# Single-residue edits to a nanobody against a sulfur transfer protein

The target was a sulfur transfer protein involved in thiamine biosynthesis, from Verrucomicrobiota.

Target sequence (possibly one domain of the protein): MPDECRIHVNGKEATVPAGTSVSDLLVSLGYPAKIVLVELNKEVLPRREWSVRRLQPEDRVEVLRVVAGG

Starting nanobody, numbered sequentially along the chain: QVQLQESGGGLVQAGGSLKLSCTASGLTLSTYNMGWFRQIARKKREFVASISSRVGIKNYLDSVKGRFIISRDDAKNTLYLQMNSLKPEDTAVYYCAAGNIAYDPDDPSIYAYWGQGTQVTVSS

Folding the sequences together gives this model.
Amino acid sequence: MPDECRIHVNGKEATVPAGTSVSDLLVSLGYPAKIVLVELNKEVLPRREWSVRRLQPEDRVEVLRVVAGG
Amino acid sequence: QVQLQESGGGLVQAGGSLKLSCTASGLTLSTYNMGWFRQIARKKREFVASISSRVGIKNYLDSVKGRFIISRDDAKNTLYLQMNSLKPEDTAVYYCAAGNIAYDPDDPSIYAYWGQGTQVTVSS
């Protein structure tokens, strides 16, 4: 089992520690969780799954900012 | 009051290895986006590698992937760059840098704190 795995975030390669969750990724990179949507491998990942979904080798993560109106 | 201090540079033959260190005072490394940049005289600083805050997401310049390894030791508040299979093209002054959270870790403008640099010279 490798200690790290390669993923892609918004089209750019990144290396994450094994066991990193999607929620860990967002915090580490500074994405404001309240105003983003996450697509994982071309499917929307529901927010309730962010803390339990572990990144796998070659996962493709797209983080999309959505600004909520007043 | 934040200081970053690089060490470990020197002269090495092609194919050799060096390990650079960057010790920090006035900040906790694991809460910053940390990076290594290098500069040849009269050229722009070139991104080499970065490690993000907390979990430590790593990014590398394509030409150093597989040869260079960024890491940090949180207990020693020290950032490292292990450089293997060195080539003459790796000759440069290497800088460590610290910045707040950023989406583009290869952009030097997002880094607020910089070390003074350490010279790495790779002879053929």
């Amino acid at each position: 089992m490798p200690d790290e795995c390669r993923i892609h975030v918004n089209g750019k390669e990144a290396t994450v520690p094994a066991g990193t969750s999607v929620s860990d990724l967002l915090v580490s990179l500074g994405y404001p969780a309240k105003i983003v949507l996450v697509e994982l491998n071309k499917e929307v990942l529901p927010r309730r799954e962010w803390s339990v979904r572990r990144l796998q080798p070659e996962d493709r993560v797209e983080v999309l900012r959505v600004v909520a109106g007043g | 009051q934040v200081q970053l201090q690089e060490s470990g540079g020197g002269l090495v033959q092609a194919g050799g290895s060096l390990k650079l260190s960057c010790t920090a005072s006035g900040l906790t490394l694991s809460t910053y986006n940390m990076g290594w940049f290098r500069q040849i005289a009269r050229k722009k600083r070139e991104f080499v590698a970065s490690i993000s805050s907390r979990v430590g997401i790593k990014n590398y310049l394509d030409s150093v992937k597989g040869r260079f390894i960024i890491s940090r030791d949180d207990a020693k508040n020290t950032l490292y760059l292990q450089m293997n299979s060195l080539k003459p093209e790796d000759t440069a002054v290497y800088y460590c840098a610290a910045g707040n959270i950023a989406y583009d870790p290869d952009d030097p403008s997002i880094y607020a704190y910089w070390g003074q640099g350490t010279q790495v010279t790779v002879s053929s």

All structures and all effects on binding were computed predictions, and none was measured.

## 1. Ser52Ala

Ser52Ala, in CDR2 of the nanobody, lowered computed binding. The serine had formed a hydrogen bond with target Ser28, which a methyl side chain cannot do. The variant could not be placed reliably on the target, so the part played by that bond remained uncertain.

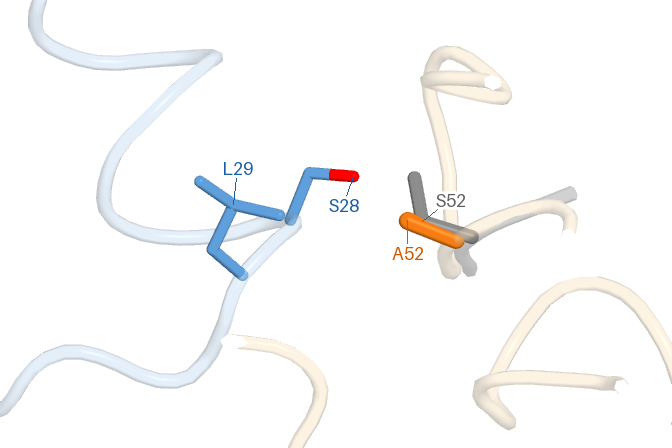
Ser52Ala near target Ser28 and Leu29, with the old side chain in gray, the new one in orange and target residues in blue. These views use one predicted model apiece and draw its polar contacts as dashes; the text follows the consensus of the predictions, so the two can differ.

## 2. Lys58Thr

The predicted effect of Lys58Thr in CDR2 was negative. Lys58 had lain against target Glu4 in a salt bridge, while its backbone hydrogen-bonded to that of target Thr15. No dependable complex emerged for the variant, plausibly because short, neutral threonine could not replace the charge pair.

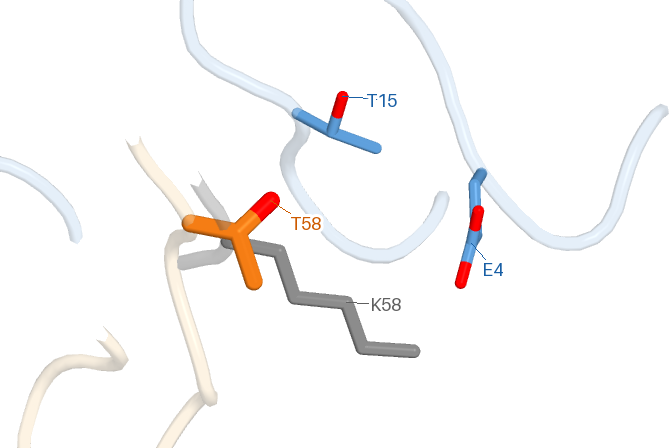
Lys58Thr with target Glu4 and Thr15.

## 3. Tyr103Phe

The CDR3 variant Tyr103Phe was predicted to bind more weakly. Tyr103 had rested on target Gly30, Tyr31 and Arg65 and hydrogen-bonded to the Gly30 backbone. Removing only its hydroxyl left the binding mode uncertain, suggesting that this group helped to position the ring.

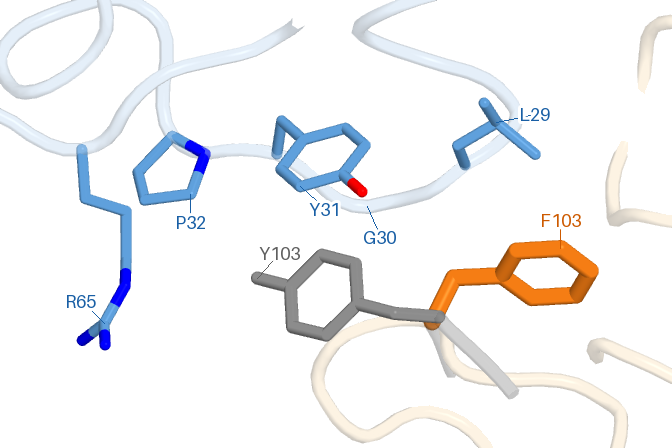
Tyr103Phe beside target Leu29, Gly30, Tyr31, Pro32 and Arg65.

## 4. Ser53Ala

Ser53Ala in CDR2 was inferior by the score. Ser53 had made hydrogen bonds to target Ser28 through both its backbone and its hydroxyl. Alanine offered neither the hydroxyl nor much nonpolar surface in exchange, which may explain why no convincing complex was obtained.

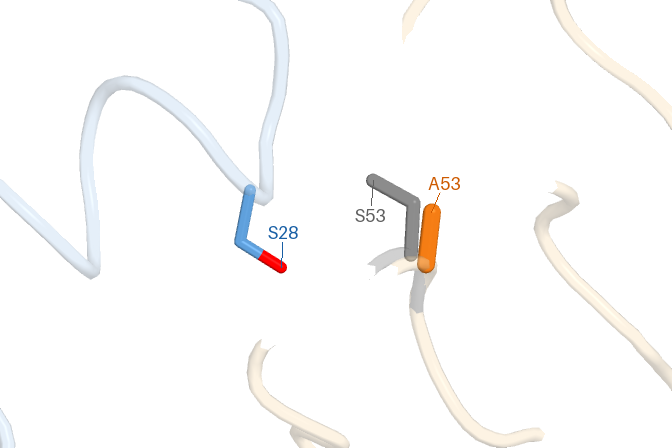
Ser53Ala with target Ser28.

## 5. Tyr103Asp

Computed binding went down with Tyr103Asp, and the nanobody's position was again poorly defined. Aspartate lacked the ring that had covered target Gly30, Tyr31 and Arg65, and a carboxylate cannot donate a hydrogen bond to a backbone carbonyl. Any attraction to Arg65 apparently did not compensate.

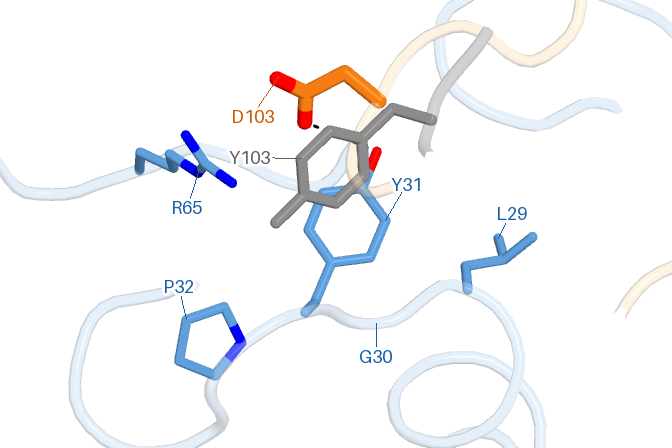
Tyr103Asp near target Leu29, Gly30, Tyr31, Pro32 and Arg65.

## 6. Ser52Asp

Ser52Asp had a negative predicted effect. It replaced the small hydroxyl bonded to target Ser28 with a larger, charged group, and gave no trustworthy binding geometry. Crowding against the target helix, or the cost of partly burying a charge, could have been responsible.

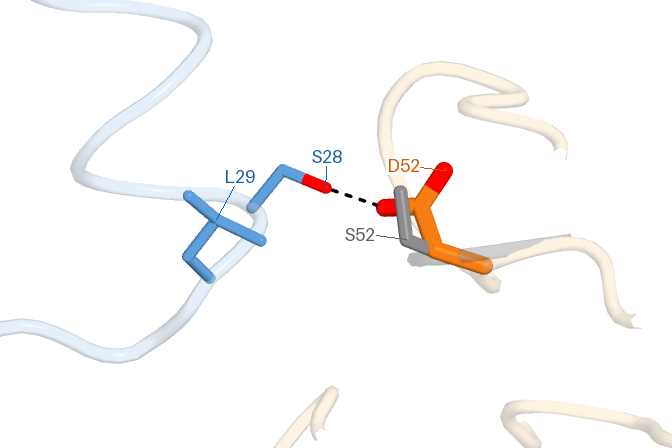
Ser52Asp next to target Ser28 and Leu29.

## 7. Ser53Ile

Ser53Ile left computed binding essentially unchanged. Isoleucine kept the hydrogen bond from its own backbone to target Ser28 and packed against that residue, but the hydroxyl bond was gone, as was the one from nanobody Ser52. Nonpolar contact seemed to offset these losses. The edit was not retained.

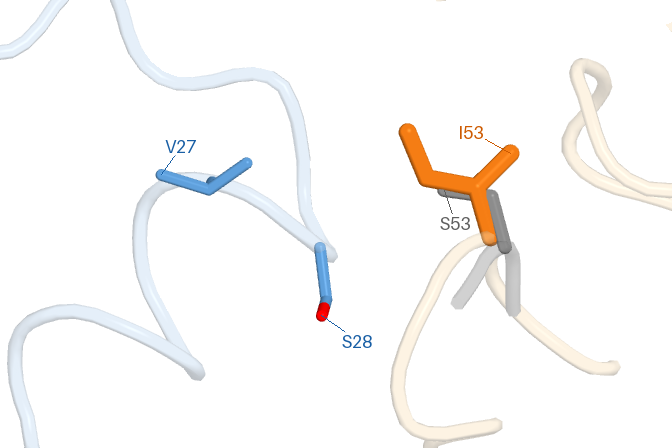
Ser53Ile with target Val27 and Ser28.

## 8. Lys58Pro

With Lys58Pro, the nanobody was predicted to bind more weakly and had no well-defined placement. Proline removed the charge that had paired with target Glu4. It also lacks an amide hydrogen and restricts the main chain, so it may have disturbed the backbone pairing with target Thr15.

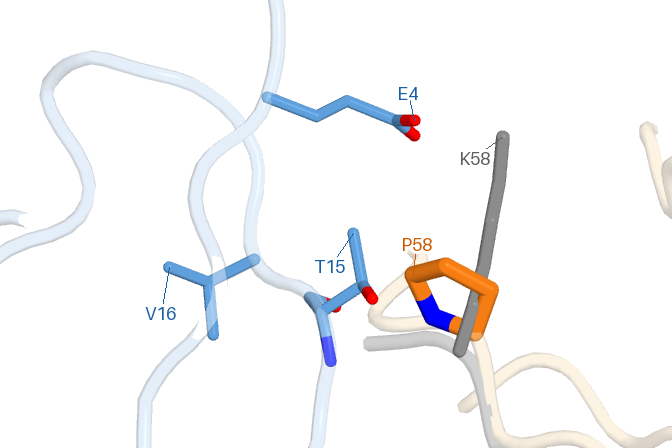
Lys58Pro, laid onto the earlier design's pose, with target Glu4, Thr15 and Val16.

## 9. Val55Ala

Val55Ala in CDR2 reduced computed binding. Val55 had only grazed target Pro17, Asp24 and Ser28, yet shortening it left no reliable complex. Such light contacts did not readily explain the result, although the valine may have supported the shape of the loop.

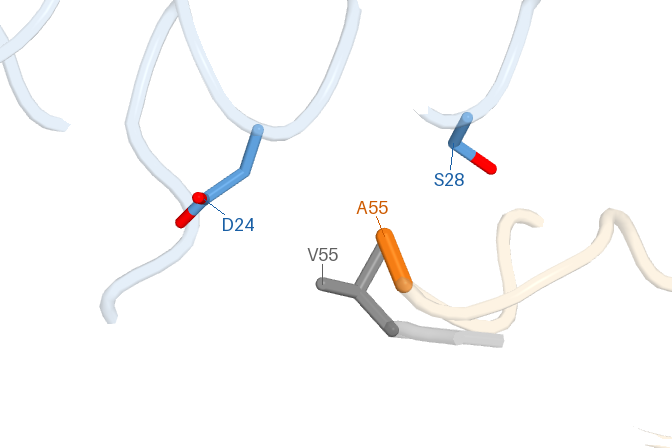
Val55Ala near target Asp24 and Ser28.

## 10. Ile57Val

The CDR2 variant Ile57Val was predicted to bind more tightly. Like isoleucine, valine sat against the hydrophobic patch formed by target Val16, Leu25 and Leu29. With the partners unchanged, the gain may have come from an easier fit of a side chain one carbon smaller. This variant became the parent sequence.

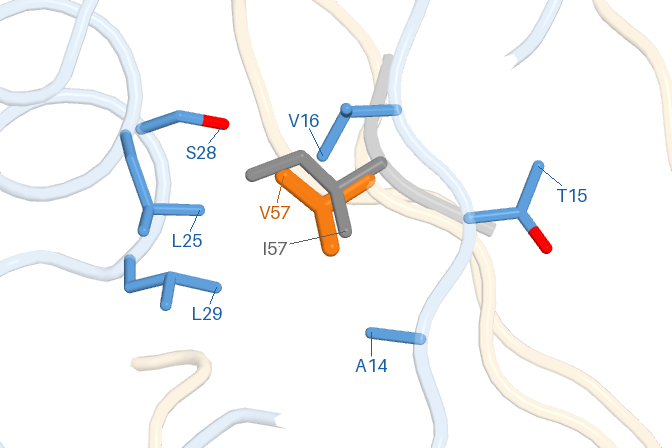
Ile57Val among target Ala14, Thr15, Val16, Leu25, Ser28 and Leu29.

## 11. Ser53Asn

Ser53Asn was inferior by the score to the new parent sequence. Its backbone still bonded to target Ser28, but the amide side chain did not reproduce the hydroxyl's bond, and nanobody Val55 came to rest on Ser28. Unlike isoleucine, asparagine added no packing of its own, a possible reason for the decline.

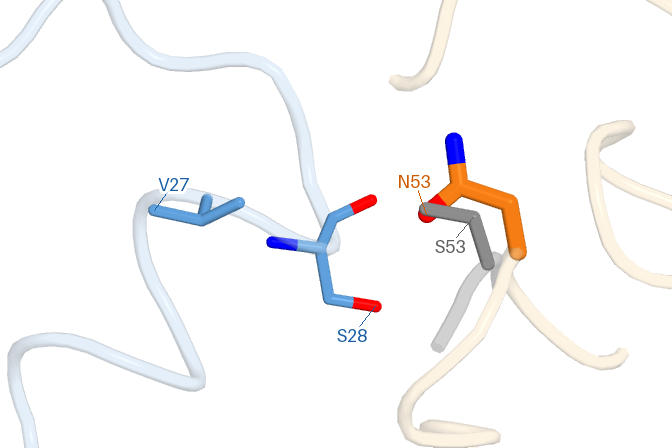
Ser53Asn beside target Val27 and Ser28.

## 12. Asn59Gln

Computed binding went up with Asn59Gln in CDR2. Asparagine had only brushed Glu13 and Ala14 on the target strand, whereas glutamine packed against Ala14. The extra methylene probably supplied the necessary reach, and the edit joined Ile57Val in the parent sequence.

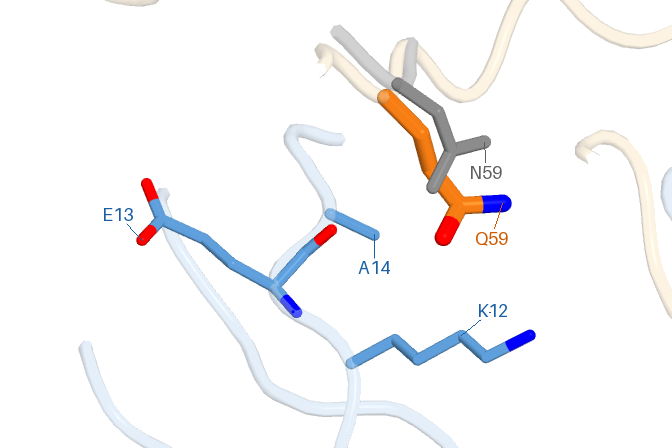
Asn59Gln with target Lys12, Glu13 and Ala14.

## 13. Asp106Pro

The predicted effect of Asp106Pro in CDR3 was strongly negative. Asp106 had formed a salt bridge with target Lys12, while proline made no lasting contact. Nanobody Ala102 also lost its packing and backbone hydrogen bond with target Leu29, although Val55 gained contact with target Ser28. Loss of the charge and a change in loop shape may both have contributed.

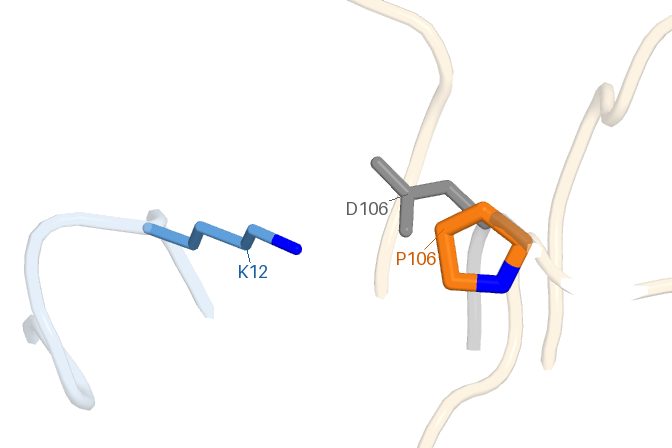
Asp106Pro with target Lys12.

## 14. Ser52Thr

Ser52Thr was predicted to bind more weakly than the parent sequence. Threonine kept the hydrogen bond to target Ser28 and added packing there. However, nanobody Val55 shifted from target Asp24 to Ser28, and nanobody Ala102 lost its backbone bond to target Leu29. The added methyl may have pushed the interface out of its preferred arrangement.

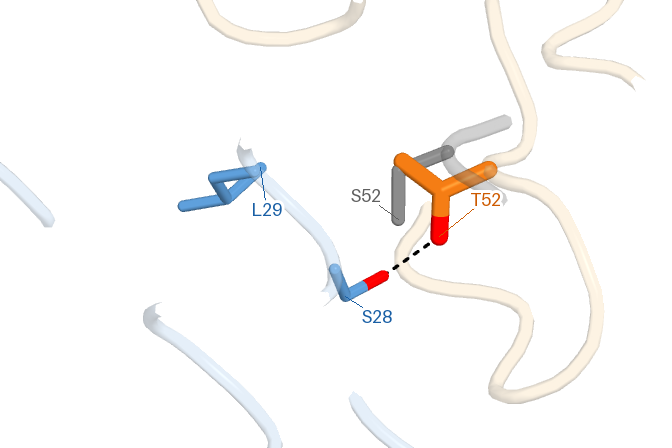
Ser52Thr beside target Ser28 and Leu29.

## 15. Ser52Gly

Computed binding rose sharply with Ser52Gly. Glycine gave up the hydrogen bond to target Ser28 and hardly contacted it, but its neighbors gained bonds. Nanobody Ser53 bonded to the backbones of target Val27 and Ser28, and the nanobody Val57 backbone bonded to Ser28. These gains apparently outweighed the loss of the packing and backbone bond between nanobody Ala102 and target Leu29.

Removing the side chain probably let CDR2 settle more closely on the helix, which would also fit the poorer results with alanine, aspartate and threonine. The edit was added to the parent sequence.

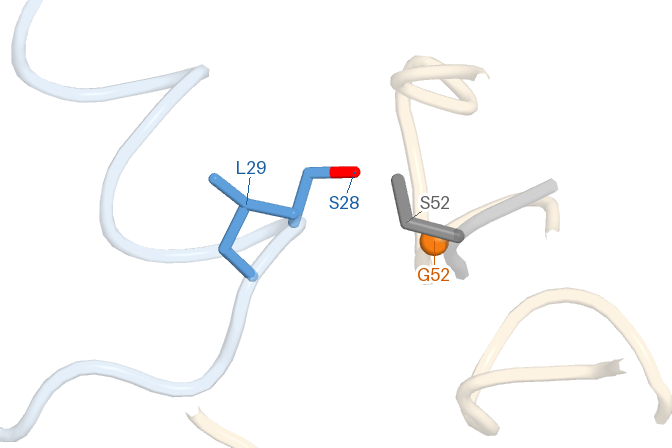
Ser52Gly near target Ser28 and Leu29.

## 16. Val57Ile

Val57Ile, which restored the original residue, was far inferior by the score. Both residues packed against target Val16, Leu25, Ser28 and Leu29 and made a backbone hydrogen bond to Ser28, so the contacts did not explain the difference. Valine had now been favored with either serine or glycine at nanobody position 52, suggesting limited room on this patch.

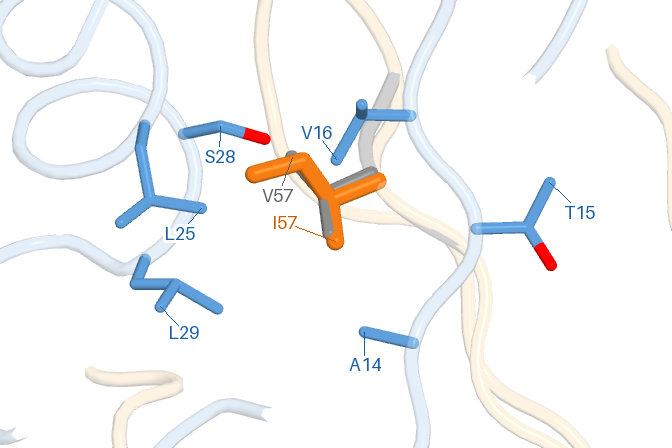
Val57Ile among target Ala14, Thr15, Val16, Leu25, Ser28 and Leu29.

## 17. Gly56Tyr

Gly56Tyr in CDR2 caused a large drop in computed binding. Glycine had lightly contacted target Thr15, Pro17 and Ser28, and the much larger tyrosine merely skimmed Thr15 and Ser28. Elsewhere, nanobody Tyr103 lost its packing on target Gly30, while nanobody Asp106 gained packing on target Lys12. The turn may have needed glycine's backbone freedom, with the ring offering little in return.

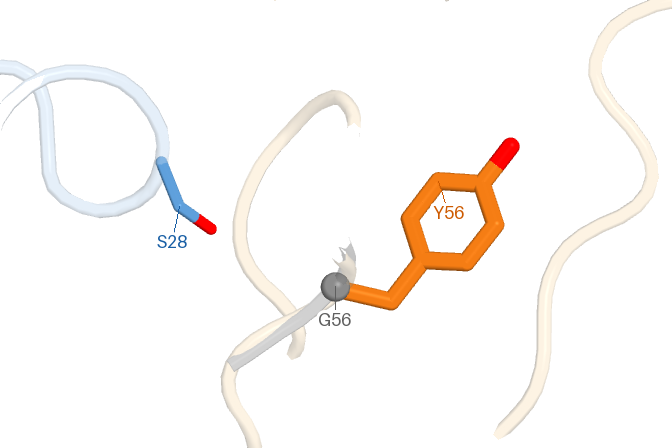
Gly56Tyr with target Ser28.

## Final design and target preferences

The best design was Ser52Gly/Ile57Val/Asn59Gln. It had a confidently modelled interface and was far superior by the score to the starting nanobody.

Final sequence: QVQLQESGGGLVQAGGSLKLSCTASGLTLSTYNMGWFRQIARKKREFVASIGSRVGVKQYLDSVKGRFIISRDDAKNTLYLQMNSLKPEDTAVYYCAAGNIAYDPDDPSIYAYWGQGTQVTVSS

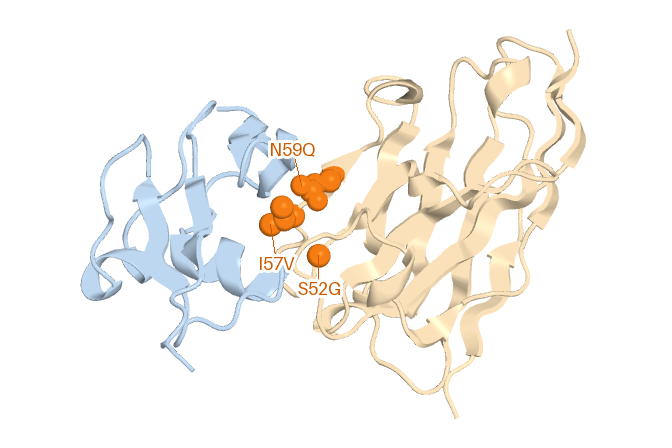
The whole final complex, with the target in pale blue, the nanobody in pale orange and the side chains that differ from the start as orange spheres.

The predictions favored a compact CDR2 fitted against the target helix around Ser28. Glycine was preferred at nanobody positions 52 and 56, and valine at 57 on the Val16, Leu25 and Leu29 patch. Ser53 supplied hydrogen bonds to target Val27 and Ser28, although isoleucine had been tolerated there in the starting design. Val55 rested on target Asp24 and was preferred to alanine.

Along the target strands, the favored design used long or charged side chains. Nanobody Lys58 paired with Glu4 and with the Thr15 backbone, while Gln59 packed on Ala14 and bonded to the Glu13 backbone. Asp106 formed a salt bridge with target Lys12. Asp104 and framework Lys65 made further salt bridges, to target Lys12 and Glu13 respectively, but were never varied. Nanobody Tyr103 covered target Gly30, Tyr31 and Pro32, and tyrosine had outperformed phenylalanine and aspartate, even though its hydrogen bond was absent from the final model.

The predictions argued against added bulk at nanobody positions 52, 56 and 57, against alanine or asparagine at 53, and against losing the charges at 58 and 106, particularly to proline. Close fit of the whole CDR2 loop appeared to matter more than preserving any one hydrogen bond.